The target was the sulfur carrier protein ThiS from Thermodesulfobacteriota.

Target sequence: MQIIVNGREEVLEKSTDILAFLQSKKLEPDAVVVELNGLIIEKKRFSETLLNSRDQVEILRFVGGG

Starting nanobody, numbered sequentially along the chain: QLQLVESGGGLVQAGGSLRLSCTASGSTKYIGWFRQGPGKEREFVAVITISSGSTYYVDSVKGRFTISRDNAKNTLYLQMNSLKSEDTAVYYCAAIERIDDEQYYYWGKGTRVTVSS

Folding the sequences together gives this model.
Amino acid sequence: MQIIVNGREEVLEKSTDILAFLQSKKLEPDAVVVELNGLIIEKKRFSETLLNSRDQVEILRFVGGG
Amino acid sequence: QLQLVESGGGLVQAGGSLRLSCTASGSTKYIGWFRQGPGKEREFVAVITISSGSTYYVDSVKGRFTISRDNAKNTLYLQMNSLKSEDTAVYYCAAIERIDDEQYYYWGKGTRVTVSS
Repeated sequence: MQIIVNGREEVLEKSTDILAFLQSKKLEPDAVVVELNGLIIEKKRFSETLLNSRDQVEILRFVGGG
Repeated sequence: QLQLVESGGGLVQAGGSLRLSCTASGSTKYIGWFRQGPGKEREFVAVITISSGSTYYVDSVKGRFTISRDNAKNTLYLQMNSLKSEDTAVYYCAAIERIDDEQYYYWGKGTRVTVSS
């Protein structure tokens, strides 16, 4: 299935929750904000939130200076 | 060209409340608050999306701080309740824009919040 991540298409070969997706990108859950189809998803819900075909995902990395 | 002006900072006692305001000359998809405490790196506090009004907070302020926006006035607010000494910082309004894979921040000058014991 295909999703849109930060404006780019990505192909997921299997059912993937947000936590697993972040891990595949080597992104720490505590260091990002994830917006799924216009709604920010709380970190505690990452593992229960499945990505679907044509989902639009925005990942914001909030790091100050370092 | 995007200009952000914070206001509302001041001295407040622990347990007290303070409301910060940020007036923006334009809009981006994400706007929020960051802070830099004495001797610390700047850290994320809260963000709101313009499209849905969805919000997100760093764990240390969750339940105490509330971010909101008045779209008609293009003004962002941070209501800070139950303030603690560790909340002492310069608070920055920030607009966040993403172009391709890069994130760009537009920063205000900051407003100082001092929480006394």

All structures, and every gain or loss in binding, were computed rather than measured.

## Step 1: R98T

Binder R98 formed a salt bridge with target E58 and a hydrogen bond to the N6 backbone. With R98T, predicted binding was essentially unaffected. Threonine only grazed E58, suggesting that the salt bridge was dispensable or offset by new contacts elsewhere. The starting design remained the parent sequence.

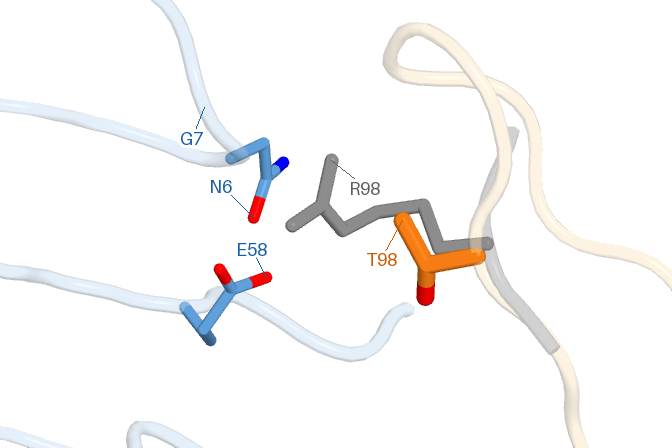
R98T near target N6, G7 and E58, with the old side chain gray, the new one orange and target residues blue. In every panel, a dashed line is a polar contact in that particular model; a bond that most other predictions lack is treated as absent in the text.

## Step 2: Y30F+Y56K

Binder Y30 hydrogen-bonded to target E35 and lay against L60, while Y56 covered target V33 and I40. Introducing Y30F+Y56K lowered predicted binding, and the pair was dropped. No reliable pose emerged, so either the missing hydroxyl or the added charge could have been responsible.

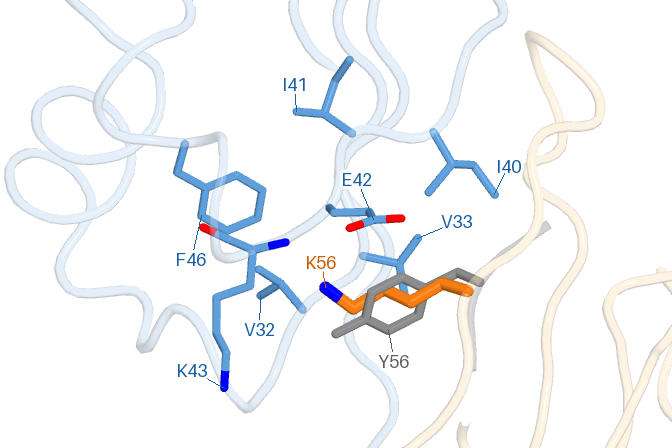
Y56K overlaid on the parent pose, near target V33, I40 and K43.

## Step 3: T49S+R98I

Binder T49 rested on target I40, and R98 engaged target N6 and E58. In the T49S+R98I variant, modelled recognition was better, and both mutations were kept. S49 hydrogen-bonded to target E35, while I98 packed against N6 and L60. Either the new bond or the nonpolar contact with leucine may have helped.

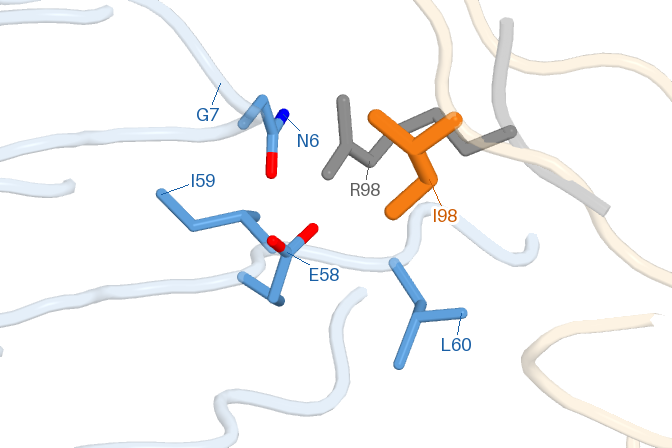
R98I near target N6, E58 and L60.

## Step 4: S54R+Y56F+I98V+Y105L

Binder S54 and Y105 hydrogen-bonded to the target backbone at I40 and R61, respectively. Y56 touched target V33 and I40, and I98 touched N6 and L60. Introducing these mutations sharply lowered predicted affinity, and none was kept. The complex could not be modelled with confidence, though losing both backbone-binding hydroxyls was a plausible cause.

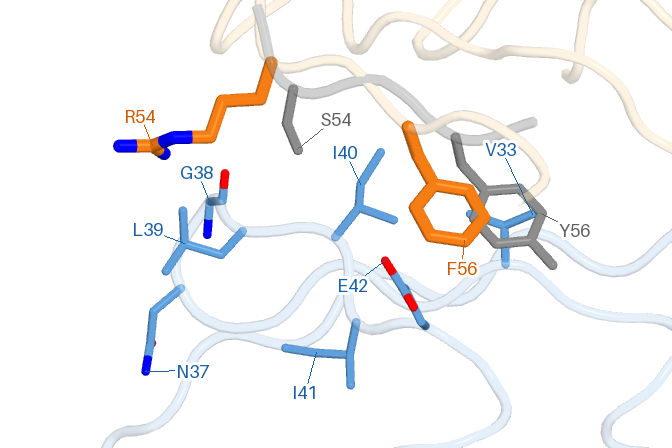
Y56F and S54R near target V33, L39 and I40.

## Step 5: S49D

Binder S49 hydrogen-bonded to target E35. The binder carrying S49D was predicted to outperform the parent sequence and replaced it. D49 sat against E35, bringing like charges together, while the binder lost its K29 salt bridge to target E58 and its S52 bond to E35. These contacts did not explain the gain.

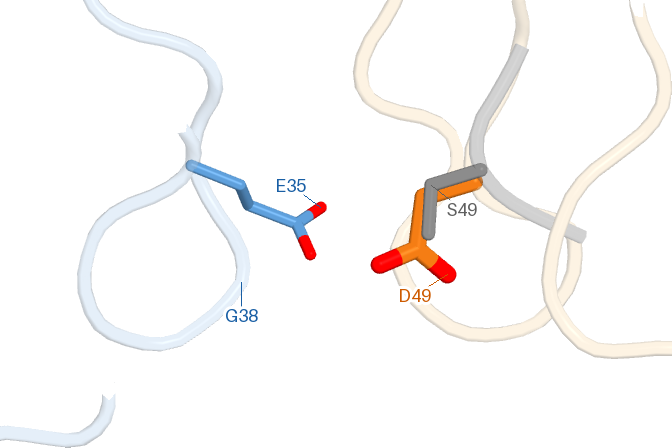
S49D near target E35 and G38.

## Step 6: Y30W+D101F

Binder Y30 hydrogen-bonded to target E35 and touched E58 and L60, while D101 bonded to target N6 and touched R8. Y30W+D101F was computed to bind more loosely and was set aside. W30 retained some packing without the hydrogen bond, and F101 met target V5 and R61 instead. Binder S52 and S54 also lost their bonds to the target backbone, so weakened polar anchoring was a possible cause.

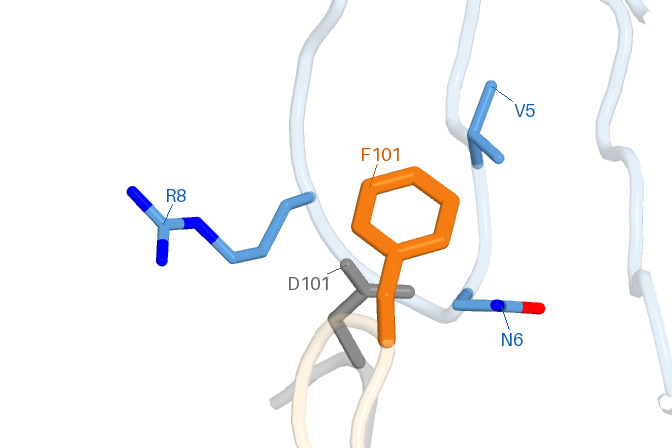
D101F near target V5, N6 and R8.

## Step 7: K29Y+Y30Q+I96M+D101I

Binder Y30 and D101 bonded to target E35 and N6, respectively, whereas K29 only brushed E35 and I96 had no consistent partner. Predicted binding suffered badly with these mutations, which were discarded. No dependable pose was found, but removing the Y30 ring may have contributed.

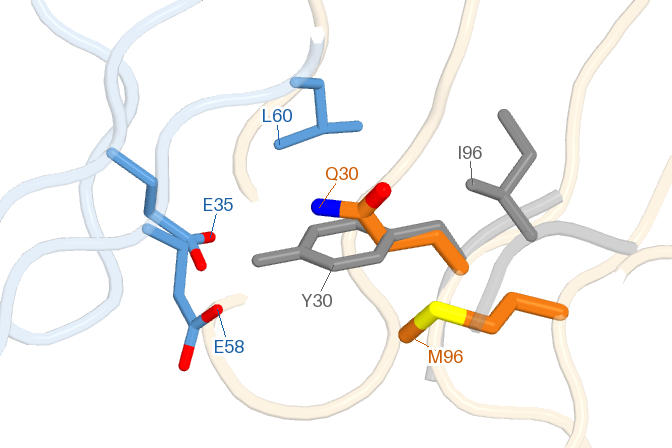
Y30Q and I96M overlaid on the parent pose, near target E35, E58 and L60.

## Step 8: Y56R

Binder Y56 lay across target V33 and I40. Introducing Y56R greatly lowered predicted binding, so tyrosine stayed. Arginine reached the same residues, and binder D59 even gained a salt bridge with target K43. A positive charge may have been poorly suited to this hydrophobic patch near a lysine.

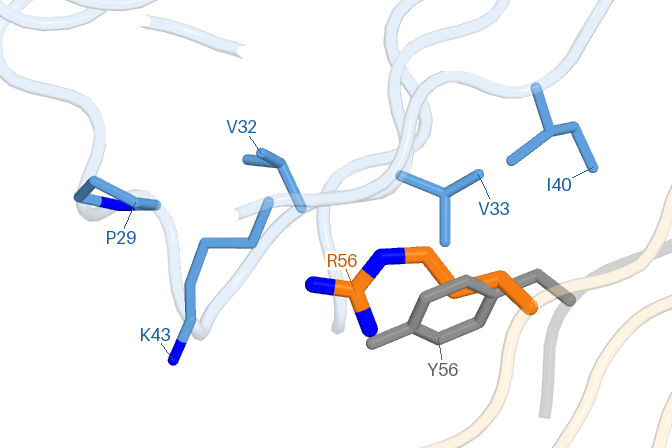
Y56R near target V33, I40 and K43.

## Step 9: D49R+E97D

Binder D49 adjoined target E35, and binder E97 made no lasting contact. In the D49R+E97D variant, modelled recognition was poorer, and the parent sequence stood. R49 formed a salt bridge with E35, while D97 stayed unengaged. The apparently improved charge pairing left the loss unexplained.

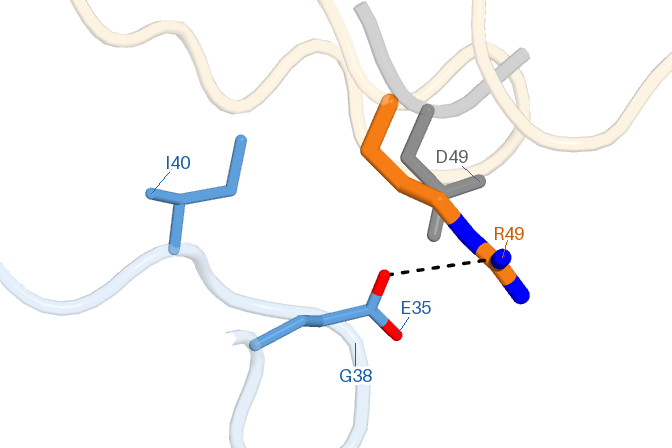
D49R near target E35, G38 and I40.

## Step 10: Y30H+D49N+S52N+D100Q

Binder Y30 and D49 met target E35, S52 bonded to the target's G38 backbone, and D100 skimmed N6 and R8. Introducing the set lowered predicted affinity, and it was not retained. H30 and N49 both hydrogen-bonded to E35, and N52 kept the backbone bond. Lost packing of position 30 on E58 and position 52 on G38 may have outweighed these bonds.

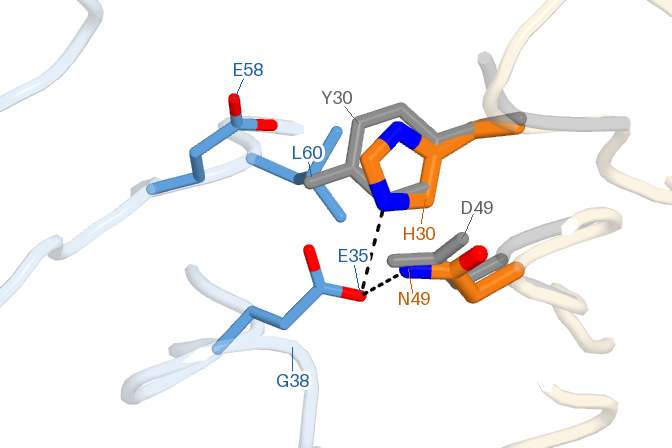
Y30H and D49N near target E35, G38, E58 and L60.

## Step 11: Y30G+S52R+D101Q+Q103G

Binder Y30, S52, D101 and Q103 hydrogen-bonded to target E35, G38, N6 and R61, respectively. The binder carrying these mutations fell far below the parent sequence in predicted binding and was dropped. Its pose shifted, with R52 forming salt bridges to target E35 and E58. The glycines offered almost no contact, and the new charge pairs probably could not replace their predecessors' packing.

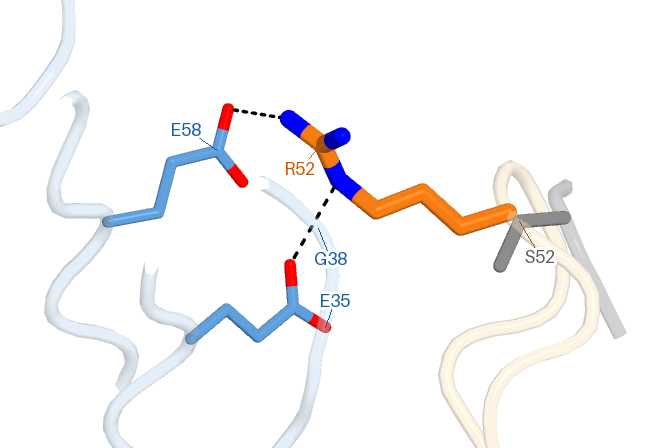
S52R near target E35, G38 and E58, with the old binder overlaid on the new pose.

## Step 12: Y30W+S52T

Binder Y30 bonded to target E35, and S52 to the target backbone at G38. Y30W+S52T was predicted to bind about as tightly as the parent sequence, which was retained. W30 hydrogen-bonded to target E58 and reached I40, perhaps compensating for T52 making only glancing contact.

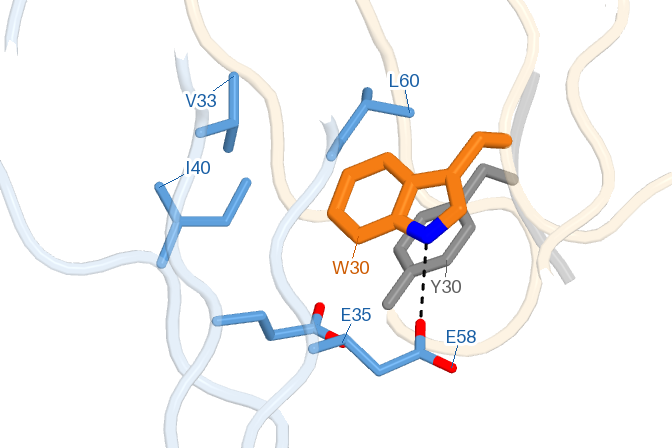
Y30W near target E35, I40, E58 and L60.

## Step 13: T55S+Y105M

Binder T55 scarcely reached target I40, and Y105 hydrogen-bonded to the target's R61 backbone. With T55S+Y105M, predicted binding improved, and both entered the parent sequence. S55 remained peripheral, and M105 had no persistent target contact. The Y105 bond thus seemed expendable, although the contacts gave no reason for the gain.

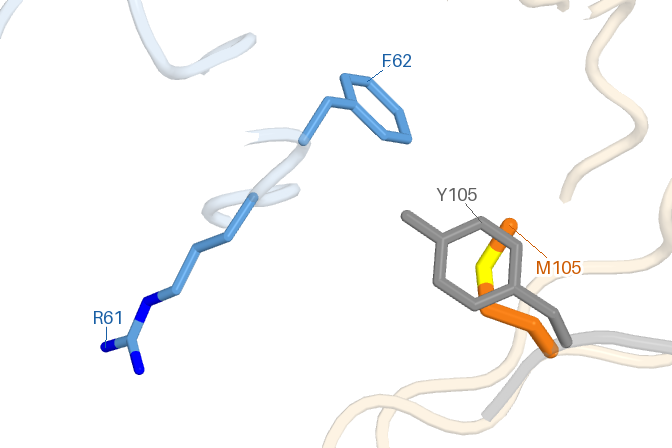
Y105M near target R61 and F62.

## Step 14: Y30Q+D49L+S54T+S55F

Binder Y30 and D49 contacted target E35. S54 packed against target L39 and I40 and bonded to the I40 backbone, while S55 grazed I40. Introducing these mutations cut predicted binding steeply, and none was carried forward. Without a trustworthy pose the cause was uncertain, though Y30Q had also featured in step 7.

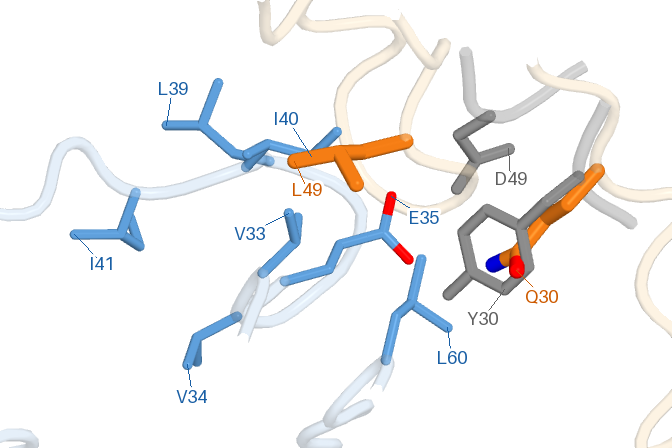
Y30Q and D49L overlaid on the parent pose, near target E35, I40 and L60.

## Step 15: K29Y+D101L

Binder K29 now formed a salt bridge with target E35, and D101 hydrogen-bonded to target N6. In the K29Y+D101L variant, computed recognition was poorer, and the pair was rejected. Y29 found no steady partner, while L101 touched target N6 and R8 without hydrogen bonding. The lost polar interactions, including binder D100's salt bridge to R8, may have been the cost.

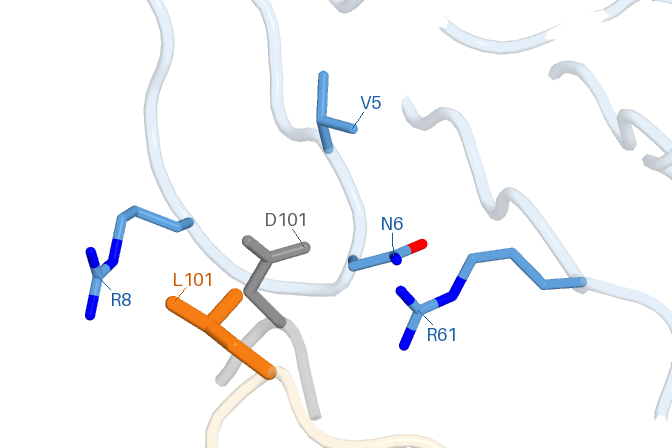
D101L near target V5, N6, R8 and R61.

## Step 16: Y30W

Binder Y30 hydrogen-bonded to target E35 and rested against E58 and L60. Introducing Y30W alone lowered predicted affinity, so tyrosine remained. W30 again bonded to E58 and reached target I40, but binder F44, D49 and S52 lost packing on target V33, E35 and G38, respectively. The larger ring probably disturbed the surrounding fit, a cost that the different sequence of step 12 may have offset.

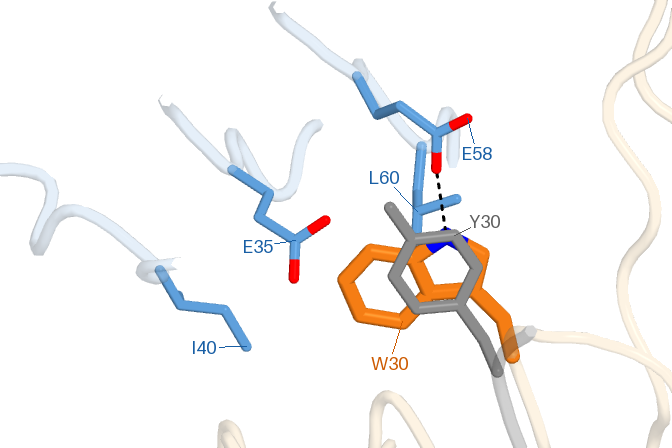
Y30W near target E35, I40, E58 and L60.

## Step 17: I31M+Y56G+D101F+Y104I

Binder Y56 covered target V33 and I40 and bonded to K43, while D101 bonded to target N6. Binder I31 and Y104 had no stable contacts. The binder carrying these mutations surpassed the parent sequence in predicted binding and took its place.

F101 packed against target G7 and R8, G56 nearly lost touch with I40, and M31 and I104 stayed unengaged. Binder D59 gained a salt bridge to target K43, and I98 and Q103 added packing on target E58 and L60, respectively. These gains may have outweighed the lost tyrosine, but no single mutation could be credited.

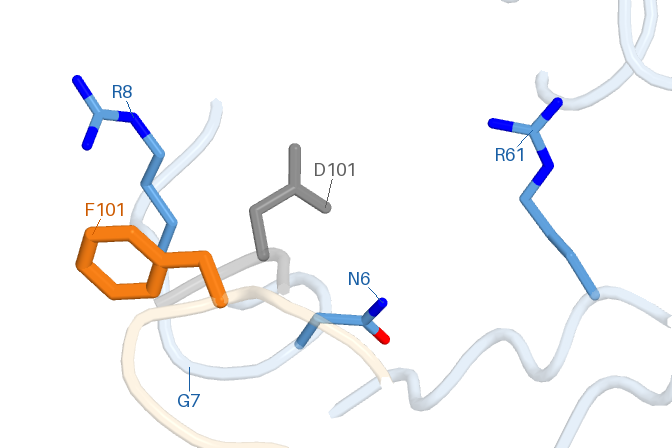
D101F near target N6, G7, R8 and R61.

## Step 18: Y30W+S51R

Binder Y30 still bonded to target E35, while binder S51 had no regular partner. Y30W+S51R gave a looser predicted binder and was not adopted. W30 switched its hydrogen bond to target E58, R51 stayed unengaged, and binder D59 lost its bridge to K43. As in step 16, tryptophan may have unsettled other contacts.

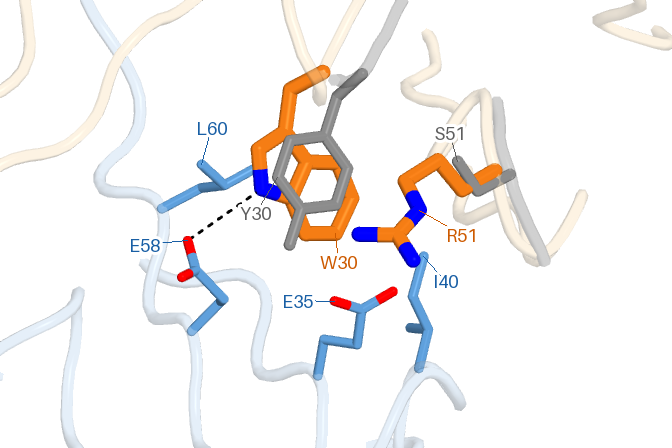
Y30W and S51R with target E35, I40, E58 and L60.

## Step 19: D49V+S51R+G56Y+F101D

Binder D49 touched target E35, and F101 lay on target G7 and R8, while binder S51 and G56 made little or no contact. Predicted binding suffered heavily with this set, and it was discarded. Y56 and D101 recovered most of their earlier contacts, and V49 packed on target E35 and I40, but the bridge to K43 disappeared. Given step 5, losing D49 may have contributed.

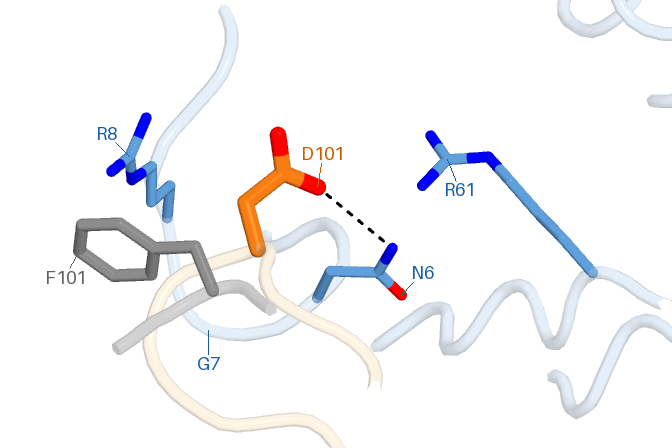
F101D near target N6, G7, R8 and R61.

## The resulting design

The best design came from step 17 and was predicted to bind far better than the start, with a confidently modelled interface. It carried I31M+T49D+T55S+Y56G+R98I+D101F+Y104I+Y105M.

Final sequence: QLQLVESGGGLVQAGGSLRLSCTASGSTKYMGWFRQGPGKEREFVAVIDISSGSSGYVDSVKGRFTISRDNAKNTLYLQMNSLKSEDTAVYYCAAIEIIDFEQIMYWGKGTRVTVSS

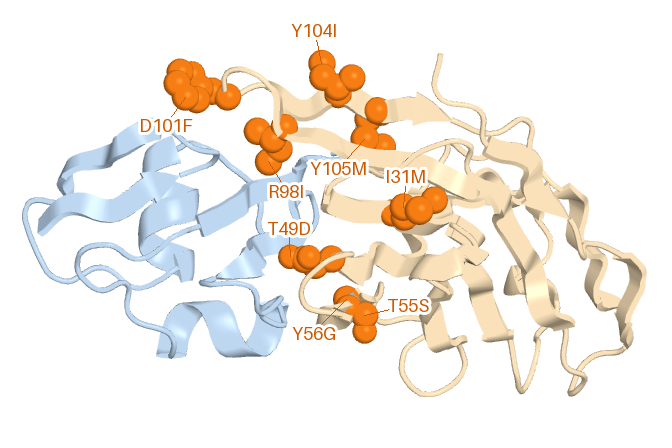
The final complex, with the target pale blue, the binder pale orange and side chains that differ from the start as orange spheres.

## What the predictions favored

The predictions favored tyrosine at binder position 30, hydrogen-bonding to target E35 and packing against E58 and L60. Nonpolar side chains supported it, with binder F34 and F44 on target F62, F44 and V47 on V33, and I96 and I98 on L60. The polar binder residues S52, S54 and Q103 held the target backbone at G38, I40 and R61, and binder D59 paired with target K43. Most of these supporting roles were never tested individually.

Aspartate was favored at binder position 49 despite neighboring target E35. Binder G56 and F101 were favored only as part of a combination. The clearest things to avoid were arginine at 56 and replacement of Y30, for which even tryptophan at best broke even. Extra salt bridges to target E35 or E58 were not enough to improve predicted binding.